# Reading a minibinder interface on a phage tail assembly protein

The binder covers a largely helical surface of a phage tail assembly protein from Xanthomonadaceae. Aromatic and small aliphatic side chains lie along the target's helices, with polar residues around them and a C-terminal tail nearby. The binder is an 86-residue, three-helix minibinder. All structures and outcomes here come from prediction, with no affinities measured.

Target sequence: MTNPIPTAPPLFDSSLFVSPDVQTRQVSLPDGKEHTFYIREQQAGVVRAFAVGQQSDDPEKQSESMARLIAKAICTEDGKPALTLEQARNLKISVQYALAAAISGVHSYQGNVSSPSEAPESGSDTPSL

Starting binder: MSERERAVERILRFIERWGQRGVSWLEEFHKHGVEVTRDAAEFTVFLFNIVVNKEIKENAELLTEEDLREFARRMREAKRRIRAMA

Predicted structure:
């Protein structure tokens, strides 16, 4: 029996890493039109910084963390920066929330969690991690 | 009040506070004409887990198994409220 171990998956399959891919999203904006945006998944440090900023009781820190996330995640089709931080701060507030929703979609783990083979409903959220 | 009991009370308040902030965050979407998608709700749950699990871990040596089960129950309730926004 020939047994090359043909393609054992690597210890760290590529799905375990932040994707380098530019994702395309159609975003409905308050002007009533669809706009095309390009979004990159952000590293855990960026997402954690956003979470911490939203945790703050200071509305200026909450607002700044949103602008920083937008400036980092929104890119050109080629994956290059599309907005400066100042431009992200100056977006209309409704546009900021529409982009935040789209950026959330790129970072969603819903597909990873909604598998039918997940642990039983009771107790699956044990905080012992 | 013991040190454990203070930590437990603080963490339960933290879970409730962060559950409510998750809901409020998604309510802002509605206020600005943005649909609350399933992905936005799940991202909010992910952020909630990051923040709450960090707080629990920082106090872990004070906590019992029973405390952790109560936290898990309260966290599930909060996540259910967040997911209901979608």
């Amino acid at each position: 029996m020939t047994n090359p171990i043909p393609t054992a998956p690597p210890l760290f399959d590529s799905s375990l890493f932040v994707s380098p891919d530019v994702q395309t999203r159609q975003v409905s904006l308050p002007d009533g039109k669809e706009h095309t945006f390009y979004i990159r998944e952000q590293q855990a440090g960026v997402v954690r910084a956003f979470a911490v900023g939203q945790q703050s009781d200071d509305p200026e820190k909450q607002s700044e963390s949103m602008a920083r996330l937008i400036a980092k995640a929104i890119c050109t089709e080629d994956g290059k920066p599309a907005l400066t931080l100042e431009q992200a701060r100056n977006l209309k507030i409704s546009v900021q929330y529409a982009l935040a929703a789209a950026i959330s979609g790129v970072h969603s783990y819903q597909g990873n969690v909604s598998s039918p083979s997940e642990a039983p409903e009771s107790g699956s959220d044990t905080p012992s991690l | 009040m013991s040190e454990r009991e203070r930590a437990v009370e603080r963490i339960l308040r933290f879970i409730e506070r962060w559950g409510q902030r998750g809901v409020s965050w998604l309510e802002e979407f509605h206020k600005h004409g943005v649909e609350v998608t399933r992905d936005a709700a799940e991202f909010t749950v992910f952020l909630f887990n990051i923040v709450v699990n960090k707080e629990i871990k920082e106090n872990a040596e004070l906590l019992t198994e029973e405390d952790l089960r109560e936290f898990a129950r309260r966290m599930r309730e909060a996540k259910r409220r967040i997911r209901a926004m979608a």

Each variant mutates the running best, initially the starting binder, and its mutations carry forward only if it takes that place.

## 1. K54D

Binder K54, on helix 2, has no stable partner on the target. With the charge reversed, predicted affinity rises, and this variant becomes the running best. D54 forms a salt bridge with target R48, which probably suits a carboxylate better than another positive charge.

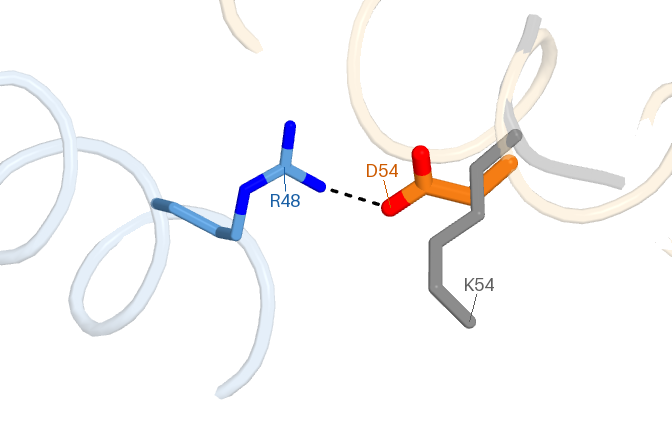
K54D near target R48, with the old side chain gray, the new one orange and the target blue. In every panel, a dashed line is a polar contact in that particular model; the description keeps to bonds found in a majority of the models.

## 2. W18A + M28E reversed: E28M

On binder helix 1, W18 rests against target Q55 and S56, and E28 against target Y97. The variant strongly outperforms the running best in silico and replaces it. A18 only grazes Q55, while M28 keeps the Y97 contact. Removing bulk beside a polar patch may help, but the two mutations are not separated here.

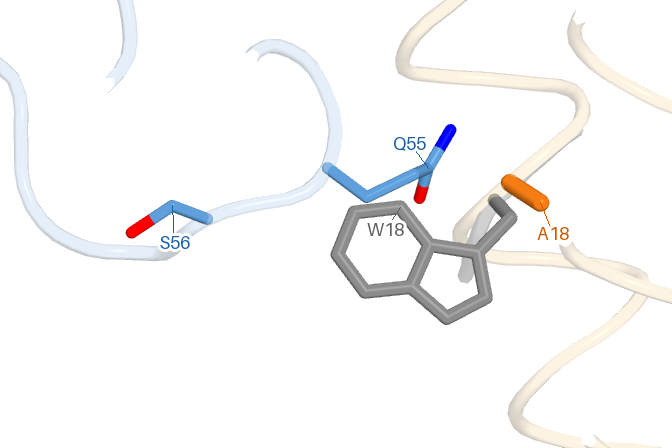
W18A beside target Q55 and S56.

## 3. W25V + N49F + I50W + M75H

Binder W25 contacts target F50, N49 brushes target N112, I50 lies against target R48 and A51, and M75 meets target P127. Predicted affinity falls sharply, and the set is discarded. No reliable binding arrangement emerges. Shrinking position 25 or crowding position 50 could spoil the fit, although neither is isolated.

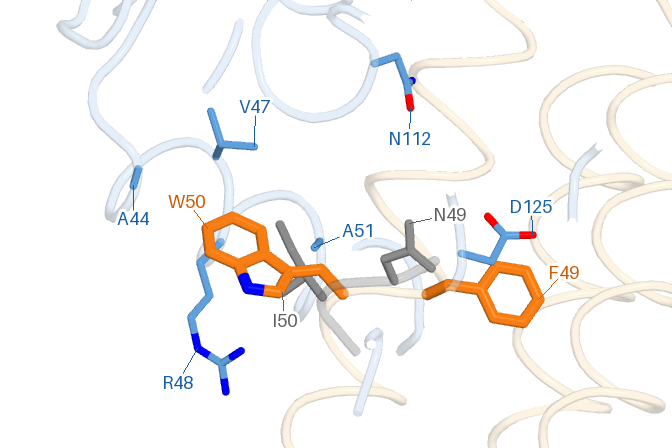
I50W and N49F near target R48, A51 and N112.

## 4. K79A

Binder K79, on helix 3, forms a salt bridge with target D125. Alanine is predicted to be tolerated, leaving the running best unchanged. The bridge disappears, the binder shifts, and its F46 trades target Q110 for Y109. The ion pair may contribute little because water competes for both charges.

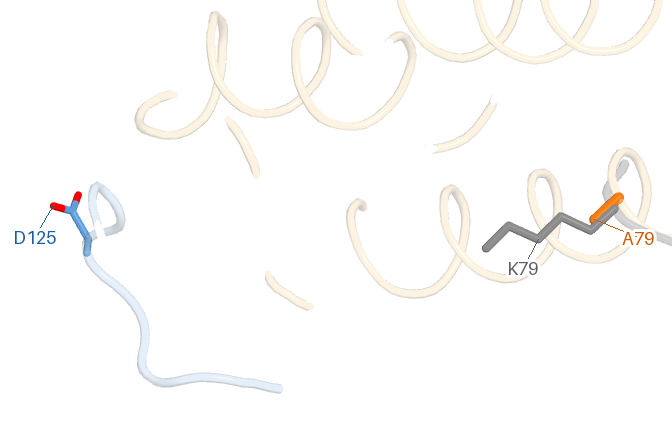
K79A beside target D125.

## 5. R17K

Binder R17, on helix 1, pairs with target D57. Predicted affinity holds steady, and arginine stays. K17 makes the same salt bridge, suggesting that either positive side chain serves here.

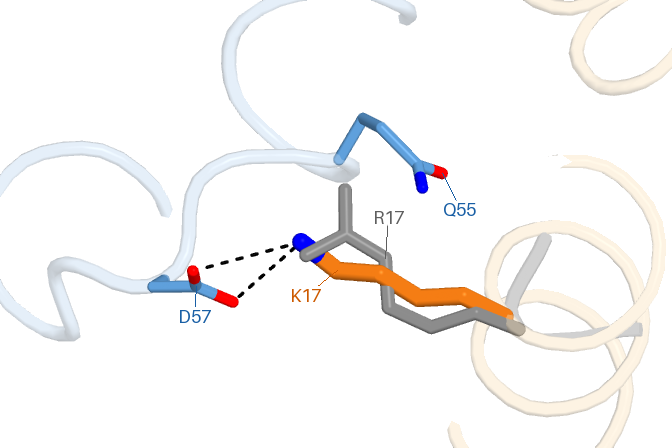
R17K with target Q55 and D57.

## 6. L47N

Binder L47, on helix 2, sits against target F50 and A51. The variant performs about equally in silico and is not kept. N47 retains only A51, while binder R21 gains a hydrogen bond to the backbone of target Q54, possibly offsetting the lost packing.

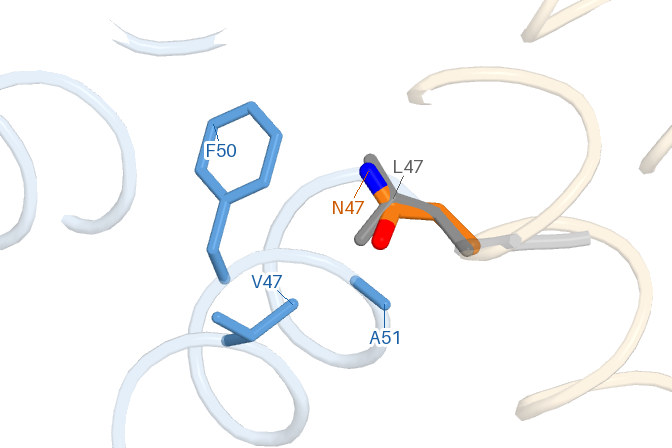
L47N among target V47, F50 and A51.

## 7. R21N + D39M + E42P + F43Q

Binder R21 bonds to target D57 and the backbone of Q55 and S56. On binder helix 2, D39 and E42 hydrogen-bond to target S108 and N112 respectively, and F43 nestles among target V47, F50, S104 and H107. The combination is predicted to be severely damaging and is dropped. The binder can no longer be placed with confidence. Losing the aromatic ring and putting proline in a helix are both plausible causes.

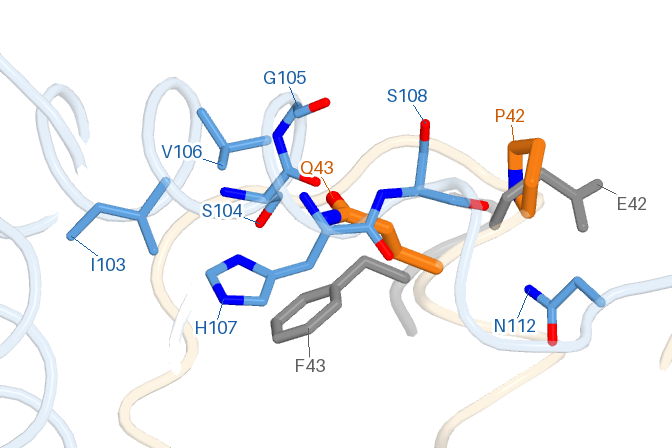
F43Q and E42P, laid onto the earlier design's pose, near target S104, H107 and N112.

## 8. A18L + M28Q + F29M + K79L

Binder A18 grazes target Q55, M28 and F29 share target Y97, F29 also reaches target A101, and K79 pairs with target D125. This variant underperforms badly in silico, so the running best stands. L18 leans on Q55, Q28 and M29 keep their predecessors' partners, and the salt bridge goes as the binder shifts. These contacts hardly explain so large a drop, though renewed bulk at 18 or the missing ring at 29 may contribute.

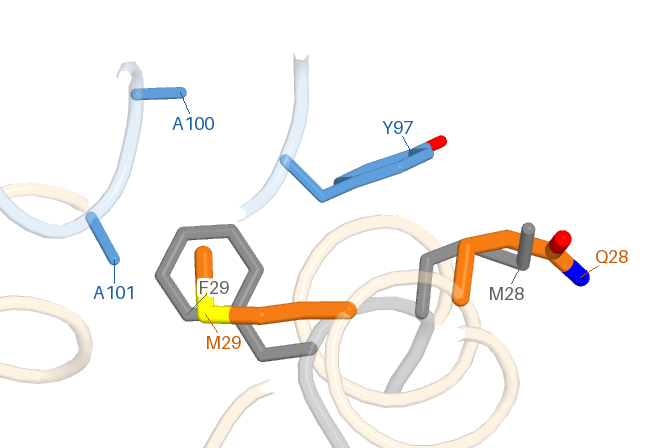
F29M and M28Q against target Y97, A100 and A101.

## 9. F46G

Binder F46, on helix 2, touches target V47 and Q110. Predicted affinity scarcely moves, and phenylalanine is retained. G46 makes no lasting contact, so this ring appears dispensable despite its size.

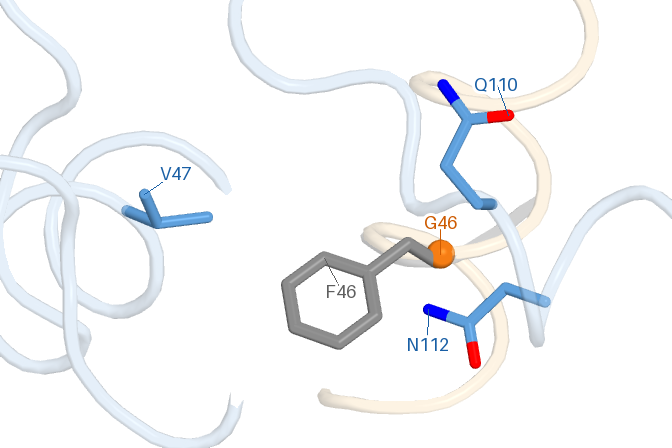
F46G near target V47, Q110 and N112.

## 10. K79S

The binder lysine that pairs with target D125 now becomes a small polar residue. The result is an in silico tie, and K79 remains. S79 finds no regular partner, again suggesting that the bridge adds little.

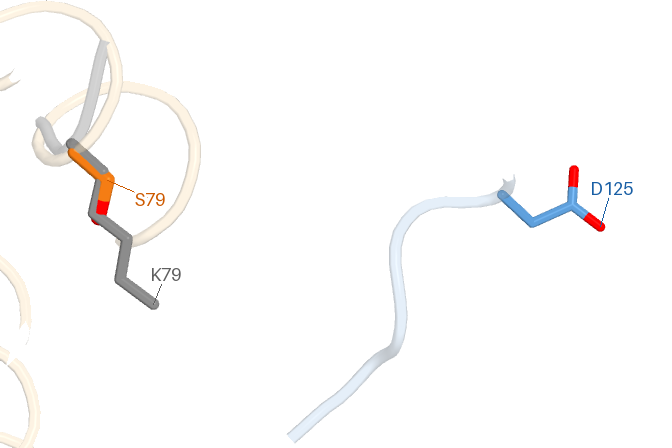
K79S next to target D125.

## 11. W25F + V34I + D39K + K57R

Binder W25 meets target F50, and loop residue V34 meets target Y97 and A98. Binder D39 contacts target G105 and S108, while K57 has no consistent partner. Predicted affinity increases, and all four mutations enter the running best.

F25 reaches both F50 and Y97, I34 keeps valine's partners, K39 retains only G105, and R57 skims target S128. Elsewhere, binder F14 gains target Q55, and binder F43 gains target Y109. A smaller ring may fit better between the target's aromatics, but the credit belongs to the set.

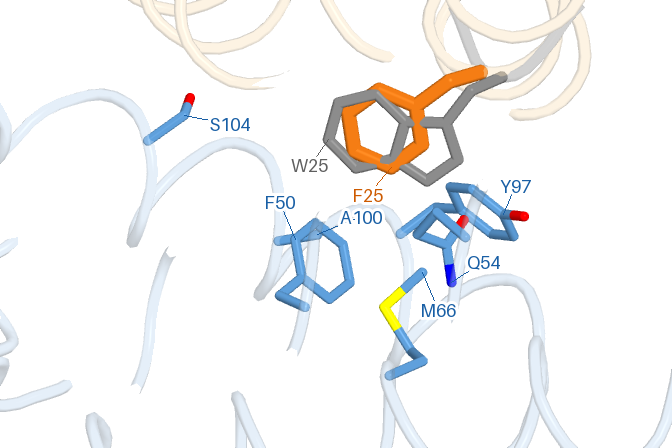
W25F among target F50, Q54, M66 and Y97.

## 12. R21Q

Binder R21, on helix 1, hydrogen-bonds to the backbone of target Q54, Q55 and S56 and pairs with D57. Glutamine is predicted to be tolerated but is not adopted. Q21 touches only Q54, keeping that backbone bond. A neutral donor may suffice while binder R17 still pairs with D57.

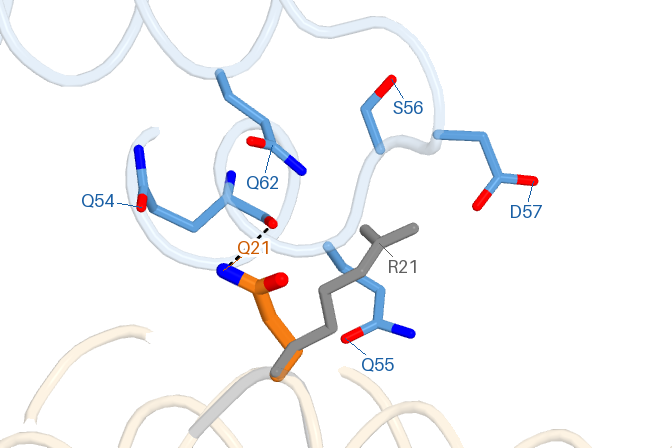
R21Q alongside target Q54, Q55, S56 and D57.

## 13. R17T + R21E + V51M + K79N

Binder R17 and R21 both pair with target D57, V51 contacts target A51 and Q55, and K79 pairs with target D125. A large decrease in predicted affinity follows, and nothing carries forward. The modelled complex is too uncertain to assign contacts. Removing both positive partners of D57 while adding a nearby acid could cause repulsion, and M51 might crowd its site.

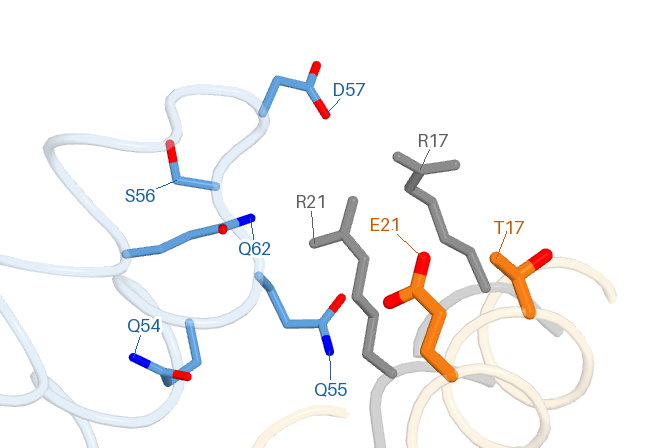
R21E and R17T near target Q55, S56 and D57.

## 14. N53Q

Binder N53, on helix 2, lightly touches target T126, P127 and S128. In silico the variant is level with the running best, which stays. Q53 makes no persistent contact, and binder I56 and L68 also let go of the tail, suggesting that these contacts matter little.

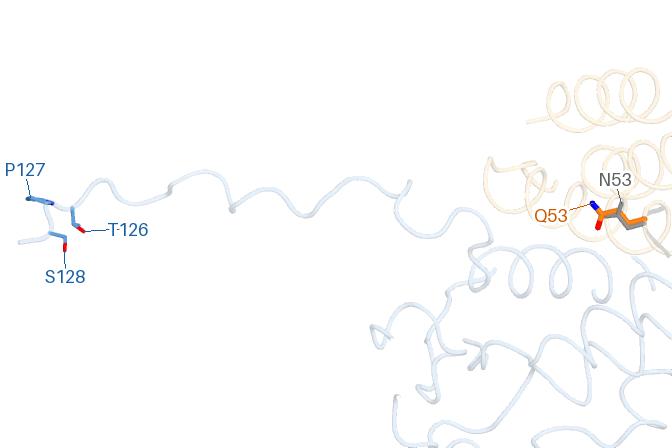
N53Q by target T126, P127 and S128.

## 15. M28E

Binder M28 lies on target Y97, and this mutation restores the starting glutamate. Predicted affinity is essentially unchanged, so methionine stays. E28 still meets Y97, now joined by binder H32. By inference, W18A is the likelier source of the gain in variant 2, although the surrounding sequence has since changed.

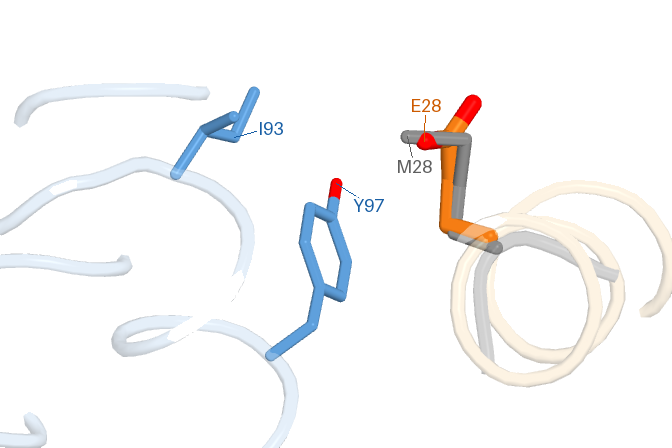
M28E beside target I93 and Y97.

## 16. R17K + R38F

Binder R17 pairs with target D57, whereas R38, on helix 2, lacks a stable target contact. The pair is predicted to be tolerated, without displacing the running best. K17 preserves the bridge, and F38 settles against target S115 and P116. That stretch may be too flexible to reward extra packing.

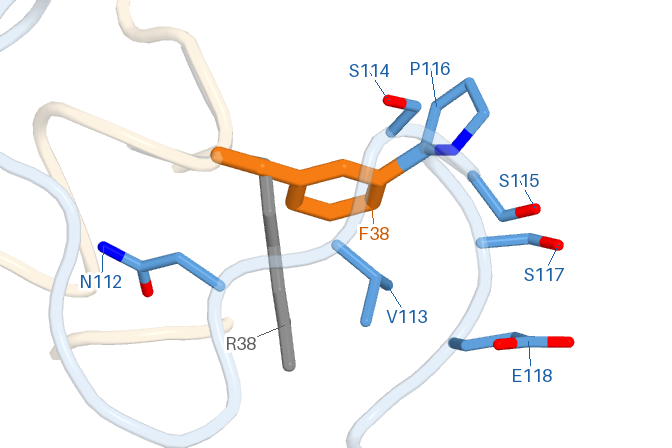
R38F near target S114, S115 and P116.

## 17. M28E + K79A

Binder M28 contacts target Y97, and binder K79 bridges to target D125. Together the mutations leave predicted affinity about where it is, and neither is kept. E28 holds Y97, while the binder shifts and loses its D125 bridge and some packing with target P127 and L129. Individual tail contacts again look expendable.

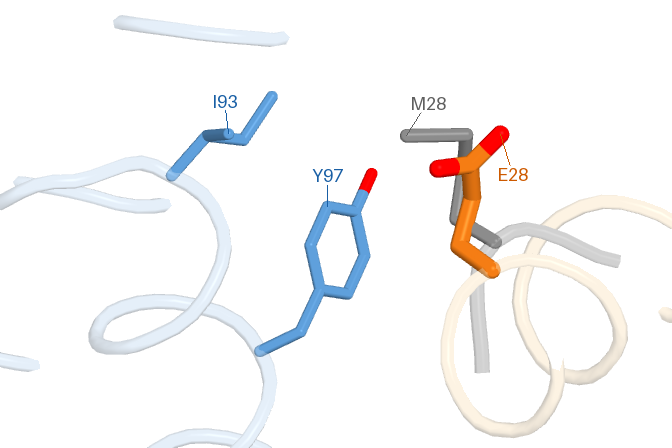
M28E with target I93 and Y97.

## 18. M28Q

Glutamine replaces the binder methionine lying against target Y97. The variant roughly matches the running best in silico and is set aside. Q28 keeps Y97, and binder H32 gains it. Methionine, glutamate and glutamine may all serve because each offers methylene groups to the ring.

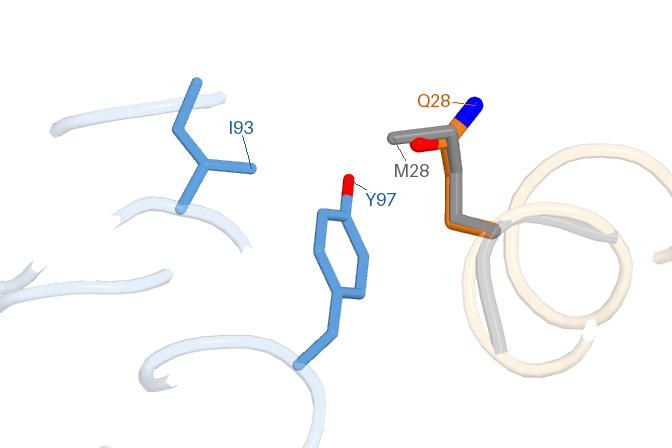
M28Q next to target I93 and Y97.

## What the predictions favor

The overall best is variant 11, carrying W18A + W25F + E28M + V34I + D39K + K54D + K57R. It far outperforms the start in silico, with a confidently predicted interface.

Final binder: MSERERAVERILRFIERAGQRGVSFLEMFHKHGIEVTRKAAEFTVFLFNIVVNDEIRENAELLTEEDLREFARRMREAKRRIRAMA

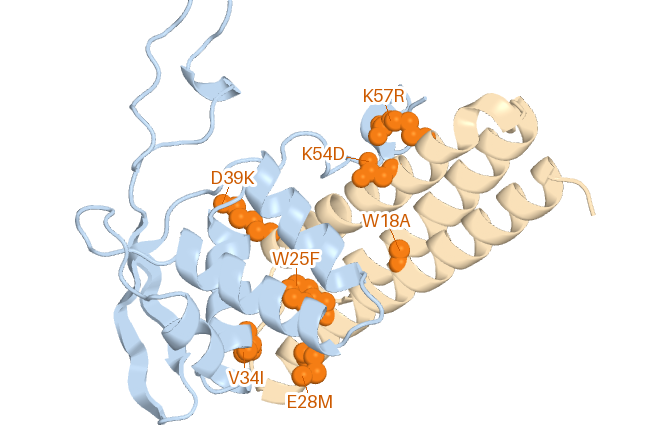
The final complex, with the target pale blue, the binder pale orange and side chains that differ from the start as orange spheres.

The predictions favor a hydrophobic center, with binder F25, F29, I34 and F43 covering target V47, F50, Y97 and A101. Support for these positions comes from contacts and combined mutations, so their individual importance is uncertain. The clearest single preference is an acid at binder position 54, facing target R48. A small residue at 18 is probably favored too, along with a positive charge at 17 near target D57 and a hydrogen-bond donor at 21.

Binder positions 28, 46, 47, 53 and 79 accept the single mutations tried, so a visible contact need not be an important one. The predictions argue against combinations that strip the central aromatics, put proline into helix 2, enlarge positions 50 or 51, or leave target D57 facing an acid with no positive partner.